# Mutations in a minibinder designed against a bacterial alkaline-shock protein

Target, bacterial alkaline-shock protein (possibly a single domain): MEVEEMKPEAASRLKISEDVIIAISKLAALDVKGVAKLGGEVGKMSKLRKNGPIKISMMGDVAAIDMKIVVKSGEKACNIAQEVQTVVKENVQNMTGVPVARVNVTVSGVVFE

Starting binder, 86 residues: SEEEGLSPEEREALENAREFLAALEEGLEAGLKAYRAAPKYRKAAEVFSEERLRSLLLEVARKELPGDEEKAQIIVDIVTALIFSQ

The predicted pose of the binder on its target:
Amino acid sequence: MEVEEMKPEAASRLKISEDVIIAISKLAALDVKGVAKLGGEVGKMSKLRKNGPIKISMMGDVAAIDMKIVVKSGEKACNIAQEVQTVVKENVQNMTGVPVARVNVTVSGVVFE
Amino acid sequence: SEEEGLSPEEREALENAREFLAALEEGLEAGLKAYRAAPKYRKAAEVFSEERLRSLLLEVARKELPGDEEKAQIIVDIVTALIFSQ
């Protein structure tokens, strides 16, 4: 085809999204006050890594993120979960350019003082 | 001896990548600020292979976050992916 521009396979540039999205989502959630750790160790199947505490689903070129968190006692879990939703969505979009349709956060546990 | 192996550009590129890494260790707000200086750290992709840069940064992250291997891996993954995918 034309001058080598064409290989829209863009294999190396476009493949970044799921692993990078997962990594950014993990770090963003851990930055939120009241989050003790990520929860859920579903799927030690490992090779996929998609079944850890964070799952990415692609809807065309838009991402949907599902994640589990463990919160600290003394905080309202729903407020923490909402803040995690906001921070994860904002950071993933800002750092990757991938639009995020939604972030579903499940509180899977509570850590007591 | 490290001076003979590294050009001024290589030293600058490595230092910038370490700054991005250190910013992410502080938190995502600091990391976003560092990311906005993307031209600054992208030079590392022109100077180092991904494997070499990842190895160097992982050693740094492990020293700065002893006992927190998961966070060290996450941060290095973000830095290298962004440097080499853009």

All structures and outcomes were computed rather than measured, with each effect judged by comparing predicted interfaces.

Step 1. L32F/I78P changed two hydrophobic residues of the starting binder. Leu32, in helix 2, lay against target Asn94 and Met95, and Ile78, in helix 5, against target Ala23, Ile24 and Leu27. The variant ranked lower, so the starting sequence remained the working design. The model could not place the variant reliably. Proline lacks the amide hydrogen needed within a helix and probably distorted helix 5, although the larger Phe32 may also have contributed.

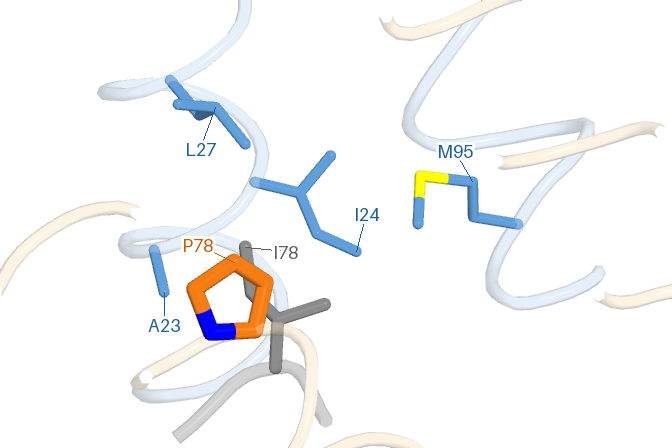
I78P beside target Ala23, Ile24 and Leu27, with the old side chain in gray, the new one in orange and target residues in blue. These views use one predicted model apiece and draw its polar contacts as dashes; a bond that most other predictions lack is treated as absent in the text.

Step 2. L28Y/L32E replaced two helix 2 leucines: Leu28, which touched target Leu27, Ala28 and Asn91, and Leu32, which touched target Asn94 and Met95. By the model, this variant was less likely to bind, and its position on the target was uncertain. Tyrosine may have been too bulky, while glutamate would have brought a charge beside the nonpolar methionine.

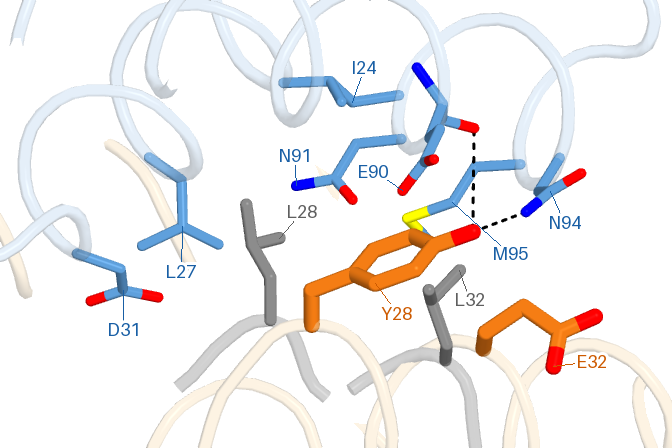
L28Y/L32E with target Leu27, Asn91, Asn94 and Met95.

Step 3. L28F/I74N altered binder Leu28, next to target Leu27, Ala28 and Asn91, and Ile74, which rested against target Lys26 from helix 5. The result was inferior by the score, and no dependable complex emerged. Crowding by the aromatic ring and loss of nonpolar contact with the lysine chain were both plausible causes.

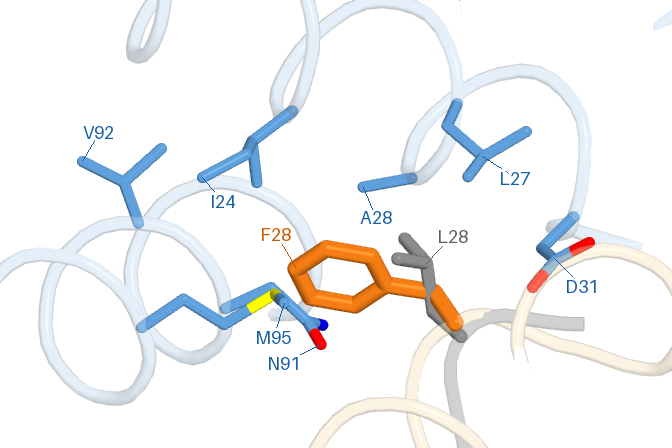
L28F, laid onto the earlier design's pose, near target Leu27, Ala28 and Asn91.

Step 4. L28A/L65A/Q73E shortened the leucine facing target Leu27, Ala28 and Asn91, and changed two binder residues without steady target contacts, Leu65 in a loop and Gln73 in helix 5. The combination ranked lower. Its binding geometry was unresolved, so contacts could not explain the loss. The two mutations outside the interface might have disturbed the binder's own fold, and the effect of L28A could not be separated from theirs.

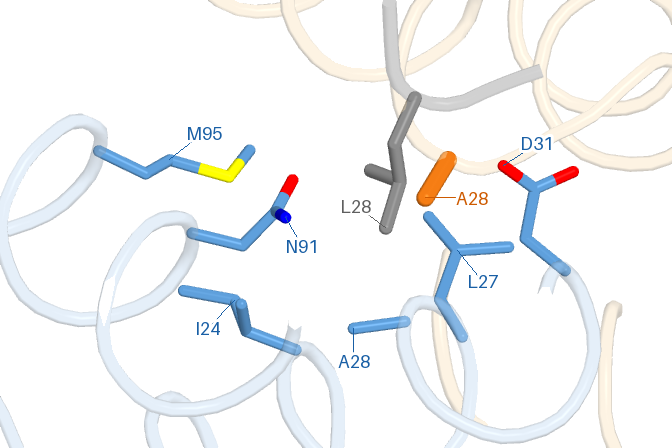
L28A with target Leu27, Ala28, Asp31 and Asn91.

Step 5. L28F/I78G enlarged binder Leu28, beside target Leu27, Ala28 and Asn91, and removed the Ile78 side chain that covered target Ala23, Ile24 and Leu27. The model judged this variant far less likely to bind and found no convincing placement. Glycine would have left that hydrophobic patch uncovered and loosened helix 5, possibly compounding a poor fit of phenylalanine.

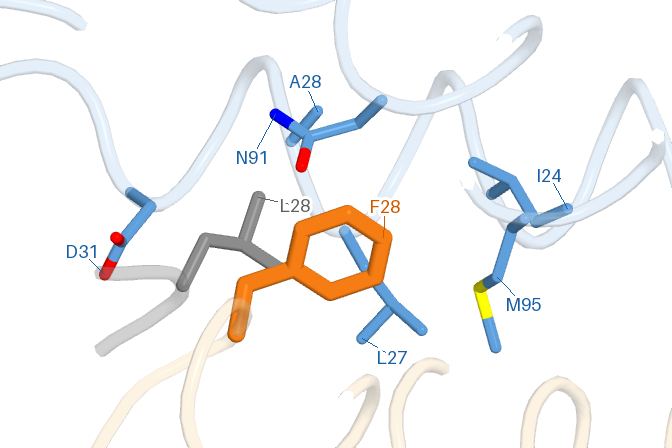
L28F with target Ile24, Leu27, Ala28 and Asn91.

Step 6. L28P/L82A changed the same binder leucine at target Leu27, Ala28 and Asn91, together with Leu82 of helix 5, which only grazed target Met95. This pair ranked far lower. No trustworthy contacts were available, but proline may have altered the backbone at the start of helix 2, and alanine offered less nonpolar surface to the methionine.

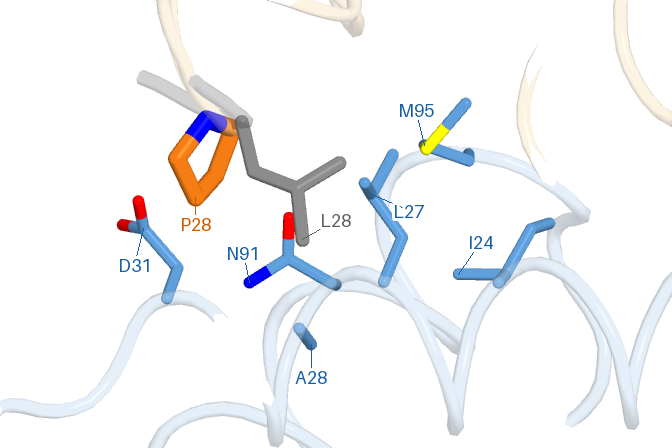
L28P with target Leu27, Ala28, Asn91 and Met95.

Step 7. G27N/L28G replaced binder Gly27, a loop residue in marginal contact with target Asp31, and Leu28, which met target Leu27, Ala28 and Asn91. By the score the variant was far inferior, and its orientation remained undetermined. Glycine at position 28 probably gave up both side-chain packing and helix stability, while asparagine may have restricted the preceding loop.

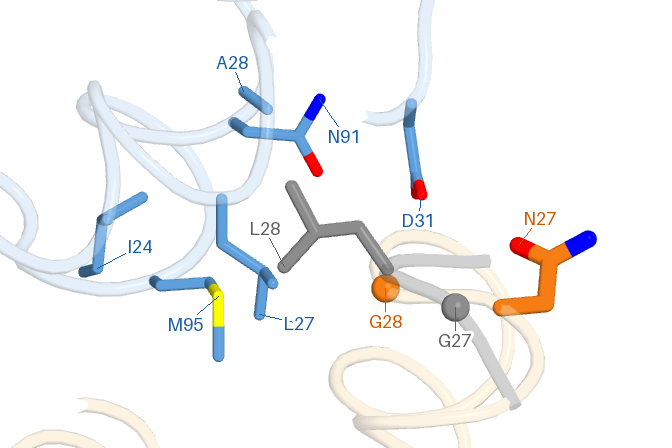
G27N/L28G, superposed on the earlier design's pose, near target Leu27, Asp31 and Asn91.

Step 8. A81E/L82S/S85E made the end of helix 5 more polar. Binder Ala81, Leu82 and Ser85 had lightly touched target Val20, Met95 and Ile16, respectively. Binding became less likely by the model, which did not settle on an arrangement. All three target residues were hydrophobic, suggesting that charged or polar side chains would lose hydration there without finding partners.

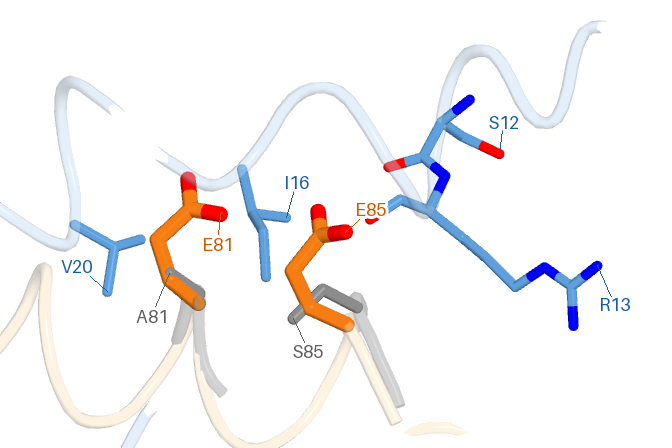
A81E/S85E, laid onto the earlier design's pose, near target Ser12, Arg13, Ile16 and Val20.

Step 9. G27S/L28A/L32A put serine in the loop that brushed target Asp31 and trimmed two binder leucines, Leu28 at target Leu27, Ala28 and Asn91, and Leu32 at target Asn94 and Met95. The variant ranked higher and became the working design. Binder Ala28 kept the leucine's partners and added a backbone hydrogen bond to target Asp31, which Ser27 still touched only lightly. Binder Ala32 retained target Met95, Leu82 now packed against that methionine, and Arg36 formed a hydrogen bond to the backbone of target Asn94. The smaller side chains probably let helix 2 sit closer, although no mutation was tested alone. L28A had also been present in step 4, so the accompanying changes mattered.

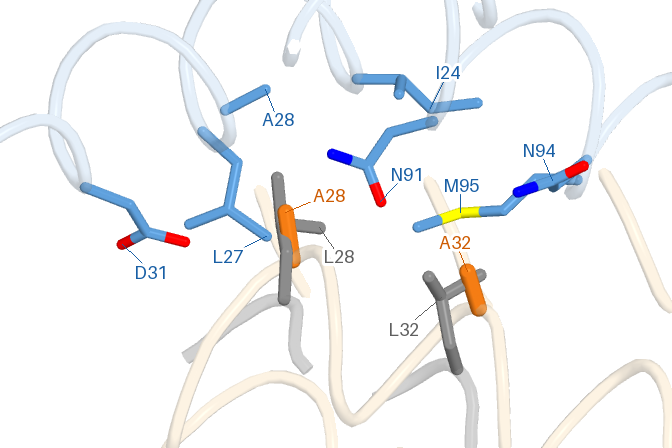
L28A/L32A with target Leu27, Asp31, Asn91, Asn94 and Met95.

Step 10. I75V/D77E made two conservative changes in helix 5, where Ile75 contacted target Leu27 and Asp77 had no consistent partner. The pair was superior by the score and was carried forward. Binder Val75 preserved the leucine contact, and Glu77 reached target Ala23. Glutamate's extra methylene and greater helix propensity could account for the gain, though valine may have shared in it.

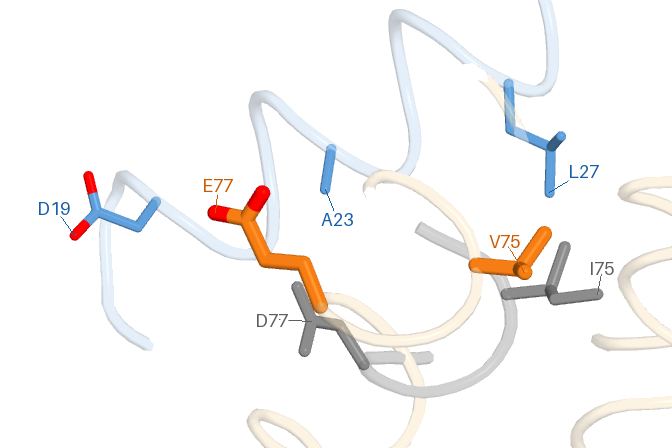
I75V/D77E with target Asp19, Ala23 and Leu27.

Step 11. A28L/I74E restored leucine at binder position 28, where alanine touched target Leu27, Ala28 and Asn91 and hydrogen-bonded to Asp31, and replaced Ile74 beside target Lys26 and Leu27. The variant ranked far below the working design. Binder Glu74 and Glu70 both formed salt bridges with target Lys26. However, the backbone hydrogen bonds from binder residues 28 and 29 to target Asp31 and Asn91 disappeared, and binder Leu24 and Val75 lost target Leu27. Leucine may have propped helix 2 away from the surface, a cost that the new ion pairs apparently did not repay.

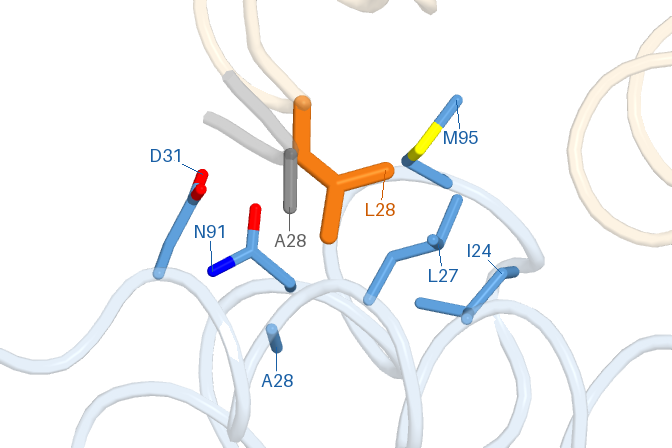
A28L with target Leu27, Ala28, Asp31 and Asn91.

Step 12. A28K/K71Y replaced binder Ala28, seated among target Leu27, Ala28, Asp31 and Asn91, and Lys71 of helix 5, which skimmed target Leu27. By the model, binding was far less likely, and the complex could not be defined with confidence. Although lysine could in principle pair with target Asp31, its long charged chain probably did not fit at position 28. The tyrosine's share was unknown.

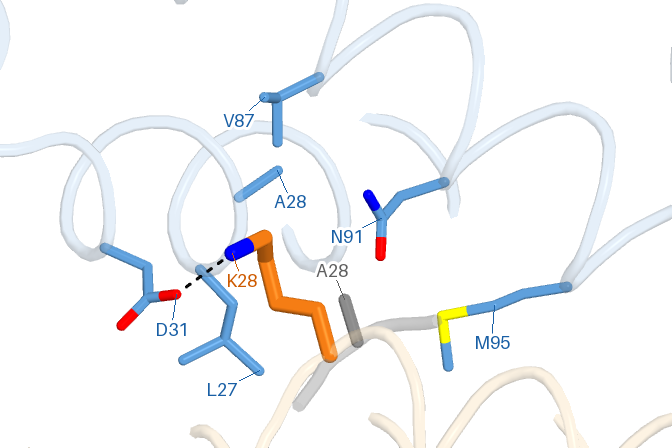
A28K with target Leu27, Asp31, Val87 and Asn91.

Step 13. S27Q/K71R/V75M lengthened three binder side chains. Ser27 and Lys71 had made glancing contacts with target Asp31 and Leu27, respectively, and Val75 sat against that leucine. The variant was far inferior by the score. Binder Arg71 formed a salt bridge with target Asp31, and both Arg71 and Met75 contacted target Leu27, whereas Gln27 had no steady partner. Meanwhile, binder Ala28 lost target Ala28 and Asn91, and binder Leu82 lost target Val20. Added bulk around the target leucine may have prevented close seating elsewhere.

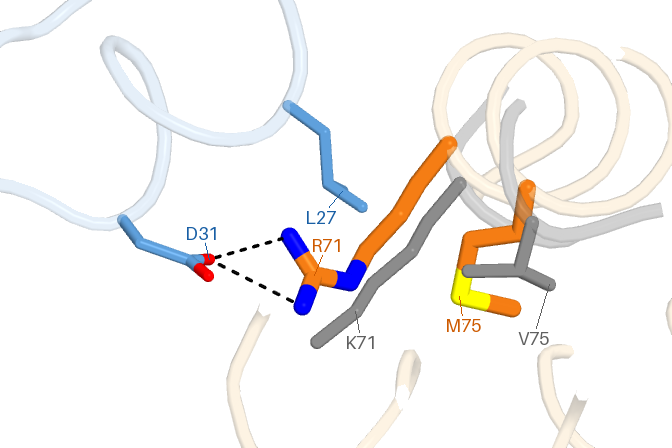
K71R/V75M with target Leu27 and Asp31.

Step 14. I74E/L82H/S85Q changed three helix 5 residues: Ile74 at target Lys26 and Leu27, Leu82 at target Val20 and Met95, and Ser85, just within reach of target Lys15 and Ile16. This design ranked far lower. The binder shifted, and its Glu74 formed a salt bridge with target Lys26 but left Leu27. Binder His82 hydrogen-bonded to the backbone of target Met95 but left Val20, and binder Tyr35 gained contact with the methionine. The new polar interactions seemed a poor exchange for hydrophobic packing.

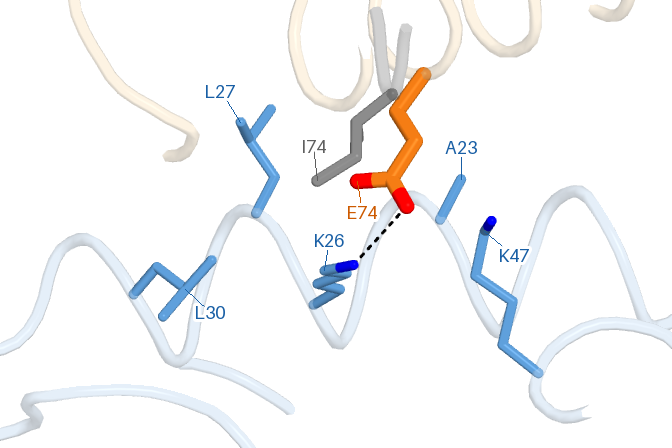
I74E with target Ala23, Lys26 and Leu27.

Step 15. A28L/I74E/E77D combined the mutations of step 11, at the binder residues flanking target Leu27, with shortening of Glu77, which lay against target Ala23. The model rated the variant far less likely to bind. In a shifted complex, binder Leu28 additionally reached target Ile24 and Met95, and Glu74 and Glu70 paired with target Lys26, while Asp77 merely grazed target Val20. The backbone hydrogen bonds to target Asp31 and Asn91 were again absent, and binder Leu24 lost target Leu27 and Met95. The leucine's wider reach appeared to come at its neighbors' expense.

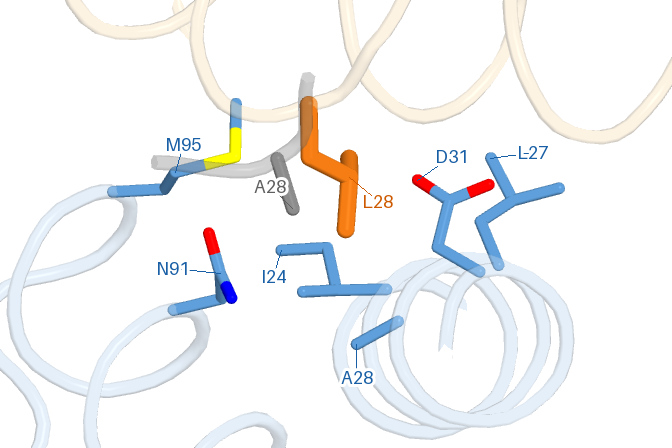
A28L with target Ile24, Leu27, Asn91 and Met95.

Step 16. R36L/I74K replaced Arg36 of helix 2, which leaned on target Asn94, and Ile74, adjacent to target Lys26 and Leu27. The pair proved far inferior by the score, with no reliable binding mode. Binder Lys74 may have been repelled by target Lys26, and leucine could not offer the asparagine a polar side chain as arginine had.

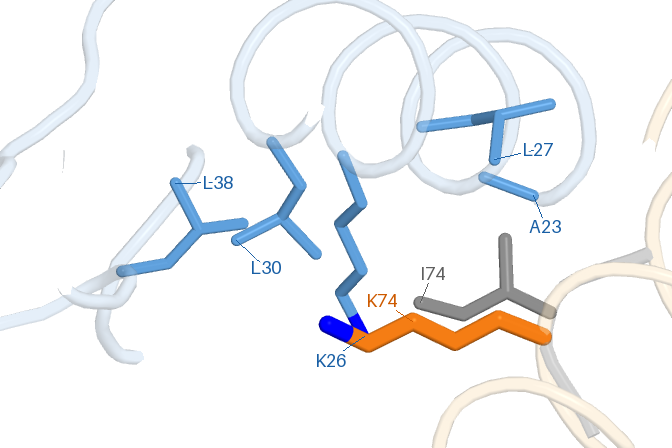
I74K, superposed on the earlier design's pose, near target Ala23, Lys26 and Leu27.

Step 17. A28Y/E77V changed binder Ala28, in contact with target Leu27, Ala28, Asp31 and Asn91, and Glu77, in contact with target Ala23. It ranked far lower than the working design. Binder Val77 still met target Ala23, but Tyr28 retained only target Asn91, and the backbone hydrogen bonds of binder residues 28 and 29 were lost. The ring was probably too large for the site, and valine's low helix propensity may have added to the cost.

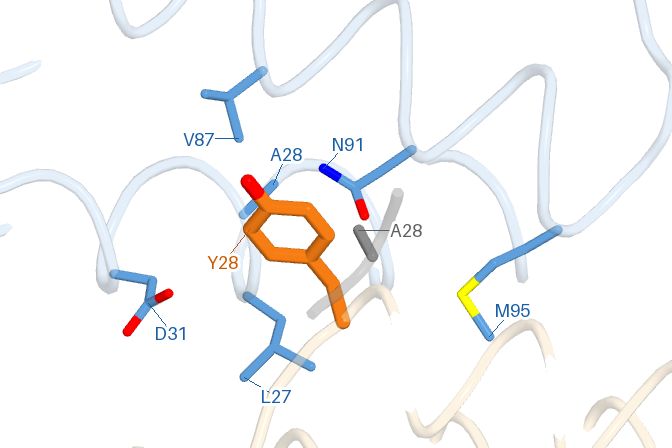
A28Y with target Leu27, Asp31, Val87 and Asn91.

Step 18. E46N/A81G altered Glu46 in helix 3, which had no steady target contact, and Ala81 in helix 5, which rested on target Val20. The variant was more likely to bind, by the model, and became the working design. Binder Asn46 remained outside the interface, Gly81 scarcely reached the valine, and Glu77 now lay near the like charge of target Asp19. These contacts did not explain the improvement, and neither mutation could be credited alone.

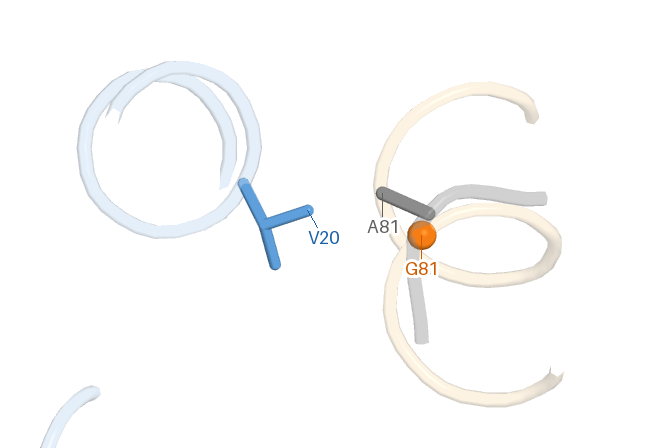
A81G with target Val20.

Step 19. A72V/I74L/L82F made three hydrophobic substitutions in helix 5. Binder Ala72 had no regular partner, Ile74 touched target Ala23, Lys26 and Leu27, and Leu82 touched target Val20, Met95 and Thr96. The variant ranked lower and was not retained. Binder Val72 stayed out of contact, Leu74 kept the same partners, and Phe82 gained target Ile16 and Ile24 while losing Thr96. Binder Phe20 and Lys71 picked up target Met95 and Leu27, respectively, but Arg36 left target Asn94. The added bulk may have disturbed the fit, although the contacts gave no clear cause.

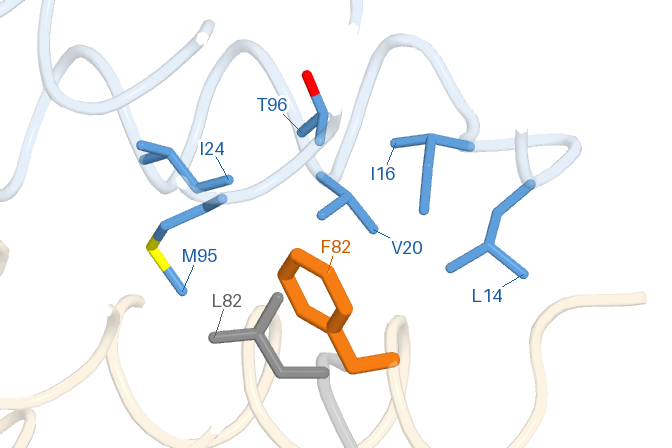
L82F with target Ile16, Val20, Ile24, Met95 and Thr96.

The best design was that of step 18, carrying G27S/L28A/L32A/E46N/I75V/D77E/A81G. It ranked far higher than the starting binder, and its interface was predicted with confidence.

Final sequence: SEEEGLSPEEREALENAREFLAALEESAEAGAKAYRAAPKYRKAANVFSEERLRSLLLEVARKELPGDEEKAQIVVEIVTGLIFSQ

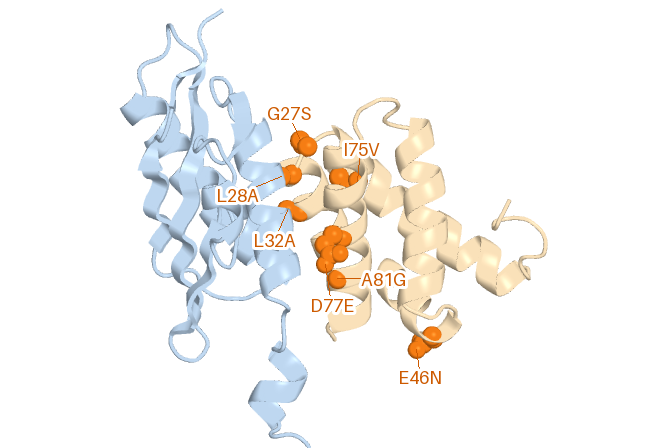
The final complex, with the target in pale blue, the binder in pale orange and side chains that differ from the start as orange spheres.

Overall, the predictions favored a binder that lay close against the target's nonpolar helical surface at Val20, Ala23, Ile24, Leu27 and Met95. In helix 2, they favored alanine at positions 28 and 32, introduced together with Ser27 in the preceding loop. In that arrangement, binder Ala28 and Glu29 made backbone hydrogen bonds to target Asp31 and Asn91, binder Leu24, Ala32 and Tyr35 gathered around target Met95, and binder Arg36 reached target Asn94. In helix 5, the favored side chains were mainly aliphatic: Ile74, Val75 and Ile78 around target Leu27, and Leu82 against target Val20, Met95 and Thr96. Binder Glu77 added contact with target Ala23, and position 81 stayed small.

Because every step combined mutations, the features to avoid were inferred from recurring patterns. The predictions disfavored designs with a large residue, proline or glycine at binder position 28, a helix breaker at 78, or a polar or charged residue at 74 or 82. New salt bridges to target Lys26 or Asp31 did not rescue any variant that had given up close packing or backbone hydrogen bonds.